Interface swaps in an antibody Fv designed against AfsQ1

The target was the bacterial transcriptional regulatory protein AfsQ1: MSEKKILFVDDEVQILQMLEEAFKLYDYKVLTAESAESALEILAKESIMVMFLDLKLPGMSGIDLCRQIRKKNQIAVIHALTGYSNFFGLLECRSAGFDDFFIKPVGLKALFKAAESAFEKIERWKVFEYDLA

The starting Fv, with heavy and light chains each numbered sequentially: VH: EVQLQESGPSLVKPSQTLSLTCSVTGDSDDFDIWSWIRKFPGNKLEYMGYIHDSGKTAYHPSLKSRISITRDTSKNQHYLQLSSVTTEDTATYYCANFFMIYWGEGTLVTVSA VL: DIVLTQSPATLSVTPGDSVSLSCRASQSIGYRLHWYQQKSHESPRLLIKYTDMRMSGIPSRFSGSGSGTDFTLSINSVETEDFGMYFCQQFTAGNSTFGGGTKLEIK

All structures here were computed, and every binding outcome is a prediction from a modeled interface rather than a measurement.

The first step swapped in light p.Tyr31Thr and p.Arg32Trp, which left the Fv a far weaker predicted binder. In the parent, the starting design at this point, light Tyr31 of CDR-L1 lay against target Val13, Gln14 and Gln17, while light Arg32 formed salt bridges with target Glu20 and Glu21. Threonine offered less surface and tryptophan had no charge to pair with those acids, so either could have hurt. The variant could not be placed reliably on the target, and the parent stayed.

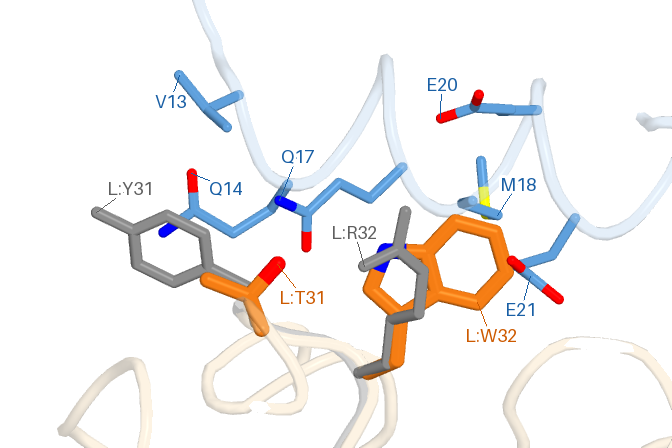
Light p.Arg32Trp and p.Tyr31Thr laid onto the parent's pose near target Val13, Gln14, Gln17, Glu20 and Glu21, with old side chains gray, new ones orange and target residues blue. Each close-up shows one of several predicted models, with close polar atoms joined by dashes; the text goes by what most predictions agree on, which may be fewer bonds.

After heavy p.Phe31Leu and p.His52Asn with light p.Gly30Ser and p.Thr92Ser, predicted binding was about unchanged. Heavy Leu31 rested on target Leu108 and Phe112, where phenylalanine had reached Tyr26, Phe112, Lys113 and Glu116. Heavy Asn52 stayed against target Tyr26 but lacked the histidine's hydrogen bond to the target Leu25 backbone. Light Ser92 lost only a glancing contact. Meanwhile, new hydrogen bonds joined light Ser30 to target Gln17, heavy Asp53 to target Tyr26, and the backbones of heavy Asp29 and target Leu108. Gains and losses may have canceled, and nothing was carried forward.

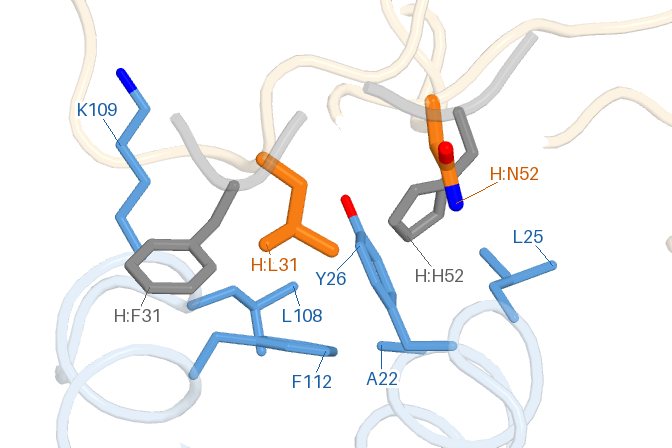
Heavy p.Phe31Leu and p.His52Asn near target Leu25, Tyr26, Leu108 and Phe112, with the parent laid onto the new pose.

Computationally, the Fv carrying heavy p.Asp29Thr and p.Tyr50Ile with light p.Tyr31Gly and p.Phe91Arg bound much less favorably than the parent. Heavy Asp29 had sat against target Lys109, light Phe91 had leaned on target Leu25, and heavy Tyr50 had just grazed that leucine. Glycine also removed the whole light 31 side chain from the target helix bearing Val13 and Gln17. That was a plausible cost, but with four swaps and no dependable pose, the cause stayed open.

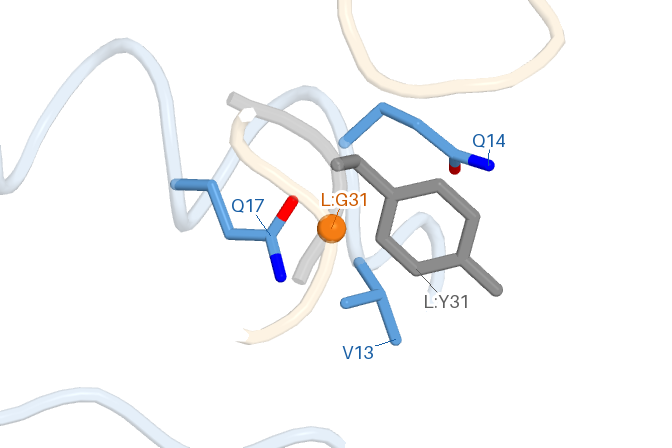
Light p.Tyr31Gly beside target Val13, Gln14 and Gln17.

The variant with heavy p.Asp32Trp and p.Phe99Leu was predicted to bind worse than the parent. Heavy Trp32 kept the backbone hydrogen bond to target Tyr26, but its large ring added no contact. In CDR-H3, heavy Phe99 had touched target Leu108, whereas leucine found no lasting partner. The smaller side chain probably fell short of that hydrophobic spot, although losing the aspartate's charge could also have mattered.

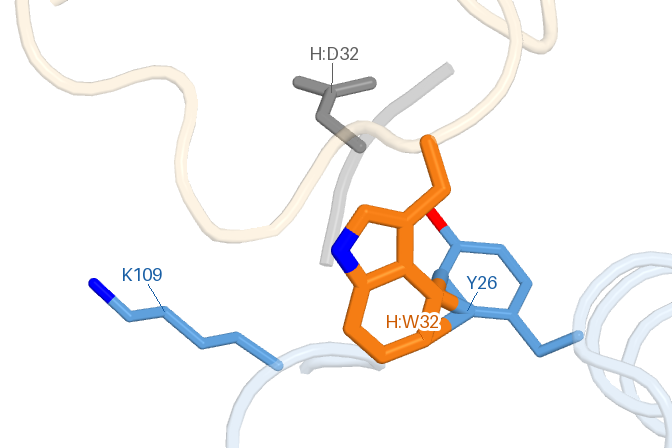
Heavy p.Asp32Trp near target Tyr26 and Lys109.

Next came heavy p.Asp29Ser with light p.Asp52Arg, and the computed outcome was strongly negative for binding. Heavy 29 gave up an acid beside the positively charged target Lys109. Light 52 in CDR-L2, which had hydrogen-bonded to target Gln14, became longer and opposite in charge. No trustworthy complex emerged to show which swap did the damage, so the parent remained.

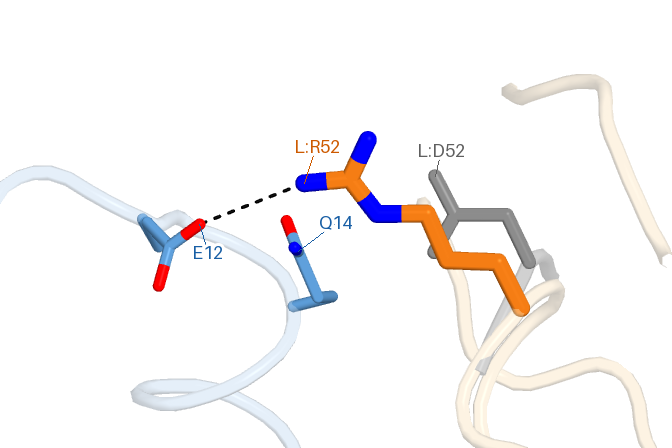
Light p.Asp52Arg near target Glu12 and Gln14.

With heavy p.Asp29Tyr and p.Asp32Asn plus light p.Gly30Ala and p.Arg32Thr, the Fv was expected to bind far more weakly than the parent. Light Gly30 had only brushed target Gln17, but the other swaps removed three charges from the interface. These were the heavy aspartates by target Lys109 and Tyr26, and the light arginine paired with target Glu20 and Glu21. Poorer charge matching was a reasonable inference, though the pose was too uncertain to check it.

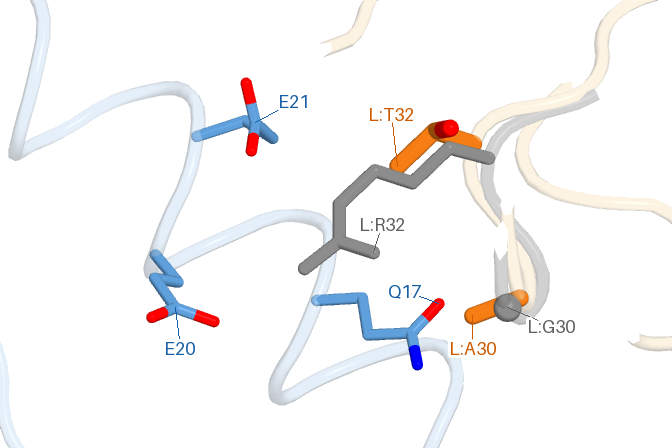
Light p.Arg32Thr and p.Gly30Ala laid onto the parent's pose near target Gln17, Glu20 and Glu21.

Swapping in light p.Ile29Ser and p.Arg32Gln made for a much weaker predicted binder. Light Ile29 had hardly met target Gln17, though a hydrophobic residue there often supports CDR-L1 from beneath. Glutamine at light 32 could donate hydrogen bonds but could not form salt bridges with the target glutamates. As with tryptophan and threonine there, no clear binding pose was found, which suggested that the arginine mattered in this parent, although it was never replaced alone.

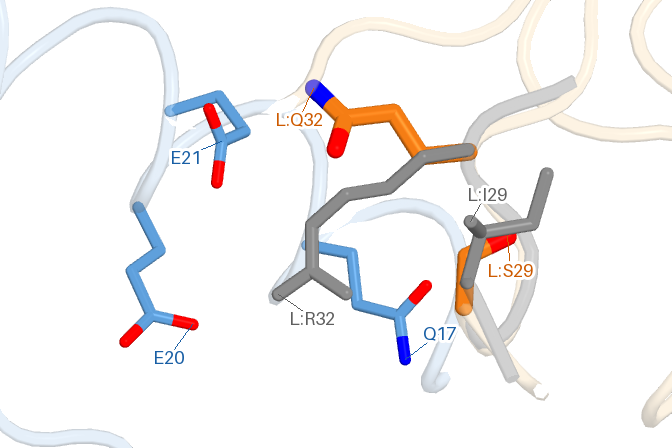
Light p.Arg32Gln and p.Ile29Ser laid onto the parent's pose near target Gln17, Glu20 and Glu21.

Following heavy p.Phe98Tyr and light p.Asp52Ser, predicted binding improved. Heavy Phe98 in CDR-H3 had lain on target Ala22 and Leu25. Tyrosine kept the Leu25 contact and added a hydrogen bond to target Glu21, a sensible fit where a hydrophobic patch borders an acid. Light Ser52 preserved the bond to target Gln14 without a charge. Elsewhere, heavy Asp53 bonded to target Tyr26 and heavy Asp29 to the target Leu108 backbone, while light Arg32 let go of target Glu21. The two swaps were not tested separately, and both went into the new parent.

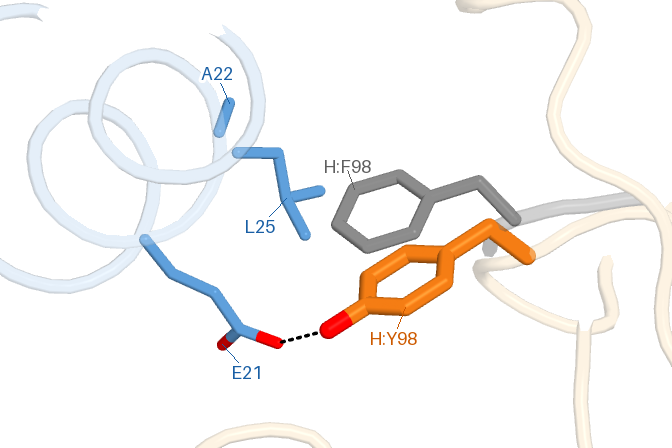
Heavy p.Phe98Tyr beside target Glu21, Ala22 and Leu25.

In the calculations, heavy p.Asp29Ser with p.Tyr50Phe compared very unfavorably with this parent. Heavy Tyr50, at the fringe of target Leu25, lost only a hydroxyl, yet the variant had no convincing pose. Heavy Asp29 had been bonding to target Leu108 and Lys109 backbone to backbone, which serine could also do, so the contacts did not explain the drop. Since every variant lacking this aspartate had fared much worse, its side chain may have helped position CDR-H1 near the lysine.

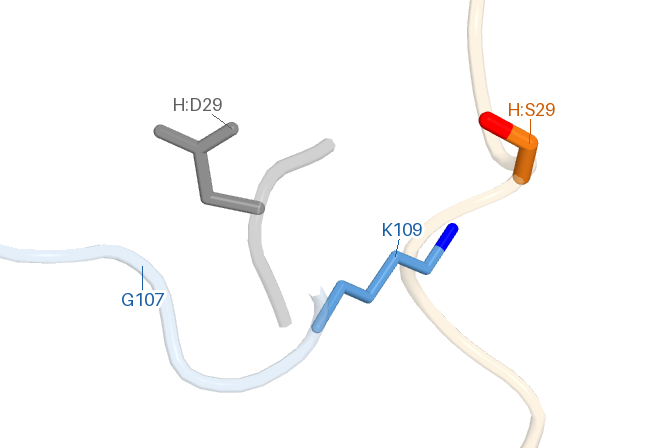
Heavy p.Asp29Ser laid onto the parent's pose near target Gly107 and Lys109.

The heavy p.Phe31Leu and p.Ile33Val variant bound the target better in the model. Both CDR-H1 residues became smaller but kept their partners: target Ala22, Tyr26, Leu108 and Phe112 for heavy Leu31, and target Leu25 and Tyr26 for heavy Val33. Heavy Tyr50 now settled on target Leu25, and heavy Phe99 reached target Glu21. That glutamate gained a bond from the light Ala93 backbone and lost one from light Tyr50. Trimming the loop may have let its neighbors sit closer, though leucine had brought no net gain in the second step's combination. This pair was carried forward.

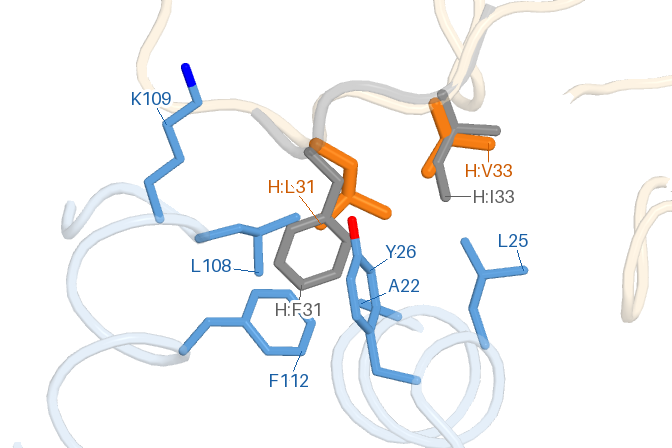
Heavy p.Phe31Leu and p.Ile33Val among target Ala22, Leu25, Tyr26, Leu108 and Phe112.

For heavy p.Asp30Asn with p.Tyr98Trp, the computed effect on binding was negative. Heavy 30 only skimmed target Leu108 and Lys109, before and after. Heavy Trp98 covered target Glu21, Ala22 and Leu25 but lost the tyrosine's hydrogen bond to Glu21. Light Arg32 regained its salt bridge there and heavy Phe99 met target Met18. However, heavy Val33 left target Leu25 and Tyr26, and heavy His52 lost its bond to the Leu25 backbone. The bulkier ring may have pushed those neighbors away, and the parent was kept.

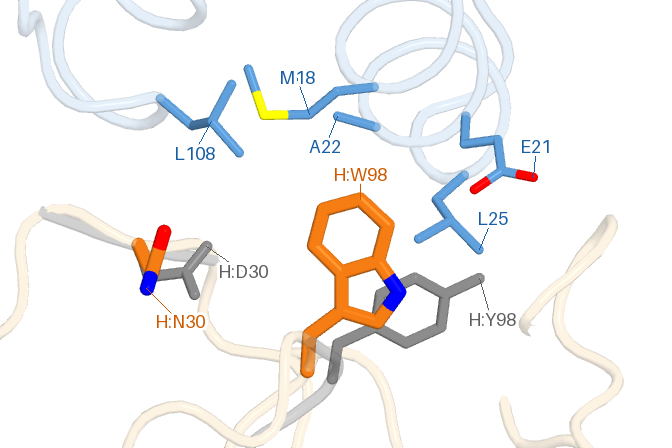
Heavy p.Tyr98Trp and p.Asp30Asn near target Met18, Glu21, Ala22, Leu25 and Leu108.

Given heavy p.His52Asn and p.Ser54Asn with light p.Tyr31Leu and p.Phe91Ser, the Fv was predicted to bind more strongly than the parent. In CDR-H2, heavy Asn52 retained the bond to the target Leu25 backbone, heavy Asn54 reached target Tyr26 as serine had not, and heavy Lys56 gained bonds to the backbone of target Lys24 and Leu25. Light Leu31 matched the tyrosine's contacts with target Val13, Gln14 and Gln17, suggesting that the site needed some bulk but no ring. Light Phe91 had no consistent contact by then, whereas serine hydrogen-bonded to target Glu21. Heavy Leu31 slipped off target Tyr26, and heavy Phe99 and light Ala93 off target Glu21. The added polar bonds probably outweighed those losses, and all four swaps entered the parent.

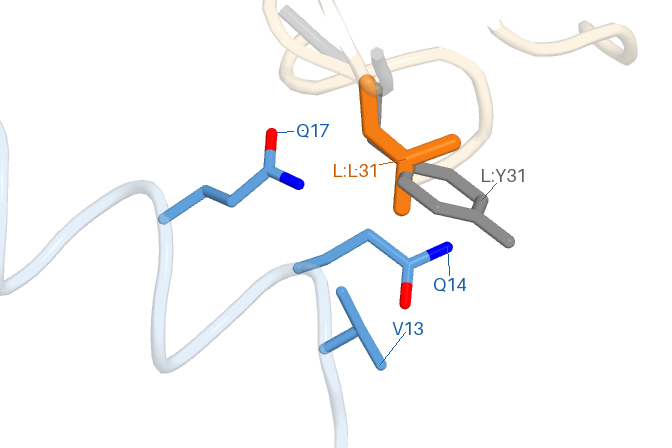
Light p.Tyr31Leu against target Val13, Gln14 and Gln17.

Putting in light p.Ser52Tyr and p.Ser91Arg left a roughly equal predicted binder. Light Arg91 turned the serine's hydrogen bond with target Glu21 into a salt bridge, but light Tyr52 lost the bond to target Gln14. Light Arg32 and Ala93 picked up contacts with target Gln17 and Lys24 respectively, while heavy Asp29 lost its backbone bonds and heavy Asn54 left target Tyr26. It looked like an even trade, so both serines stayed.

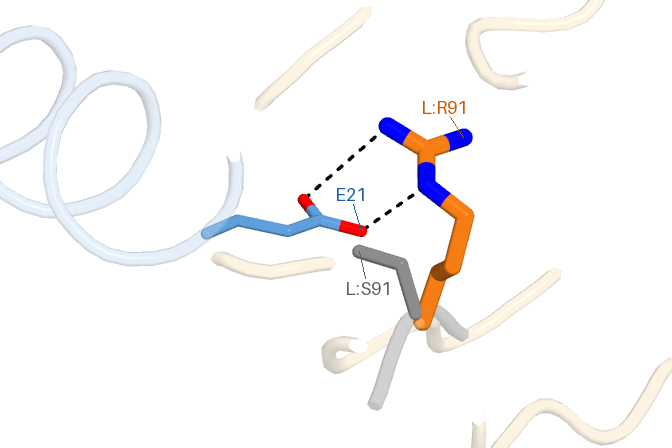
Light p.Ser91Arg beside target Glu21.

After heavy p.Tyr50Trp and light p.Tyr50Asp, predicted binding was reduced. Heavy Trp50 touched target Leu25 just as tyrosine had. Light Tyr50 had spanned target Gln14, Gln17 and Met18 and hydrogen-bonded to Glu21, whereas aspartate reached only Gln14. A short acid was probably a poor match for a methionine and a glutamate. The heavy swap may have contributed too, since nearby heavy Asn54 left target Tyr26 and heavy Lys56 lost its bonds to the target backbone.

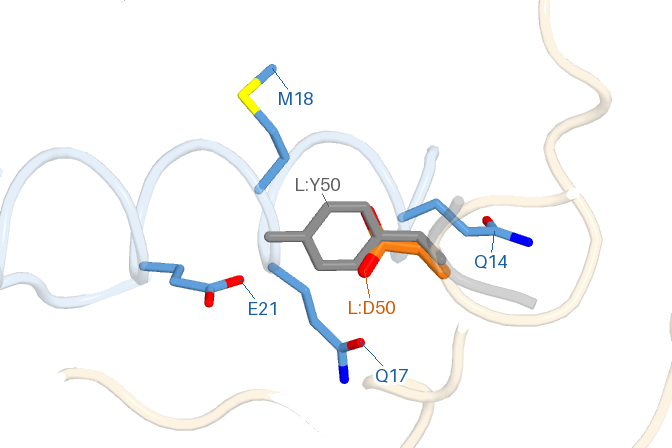
Light p.Tyr50Asp near target Gln14, Gln17, Met18 and Glu21.

The best design overall was therefore the twelfth step's, with a confidently modeled interface and far better predicted binding than the start. It carried heavy p.Phe31Leu, p.Ile33Val, p.His52Asn, p.Ser54Asn and p.Phe98Tyr, plus light p.Tyr31Leu, p.Asp52Ser and p.Phe91Ser.

Its sequence was: VH: EVQLQESGPSLVKPSQTLSLTCSVTGDSDDLDVWSWIRKFPGNKLEYMGYINDNGKTAYHPSLKSRISITRDTSKNQHYLQLSSVTTEDTATYYCANYFMIYWGEGTLVTVSA VL: DIVLTQSPATLSVTPGDSVSLSCRASQSIGLRLHWYQQKSHESPRLLIKYTSMRMSGIPSRFSGSGSGTDFTLSINSVETEDFGMYFCQQSTAGNSTFGGGTKLEIK

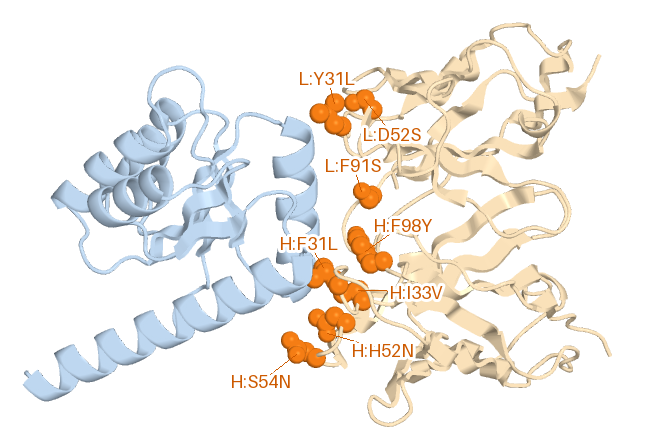
The whole final complex, with the target pale blue, the Fv pale orange and side chains that differ from the start as orange spheres.

Taken together, the predictions favored hydrophobic cover for target Met18, Ala22, Leu25, Tyr26, Leu108 and Phe112, supplied by medium aliphatic residues at heavy 31 and 33 and aromatic rings at heavy 50, 98 and 99. They favored hydroxyl donors around target Glu21, from heavy Tyr98, light Tyr50 and light Ser91, with leucine at light 31 against target Val13 to Gln17 and serine at light 52 for target Gln14. Polar residues at heavy 52 to 54 suited target Leu25's backbone and Tyr26, heavy Lys56 paired with target Asp27, and heavy Asp29 and Asp32 faced target Lys109. The changes to avoid, all inferred from combined swaps, were replacing heavy Asp29 or light Arg32, cutting light 31 down to threonine or glycine, shrinking heavy Phe99, and putting tryptophan at heavy 98 or aspartate at light 50.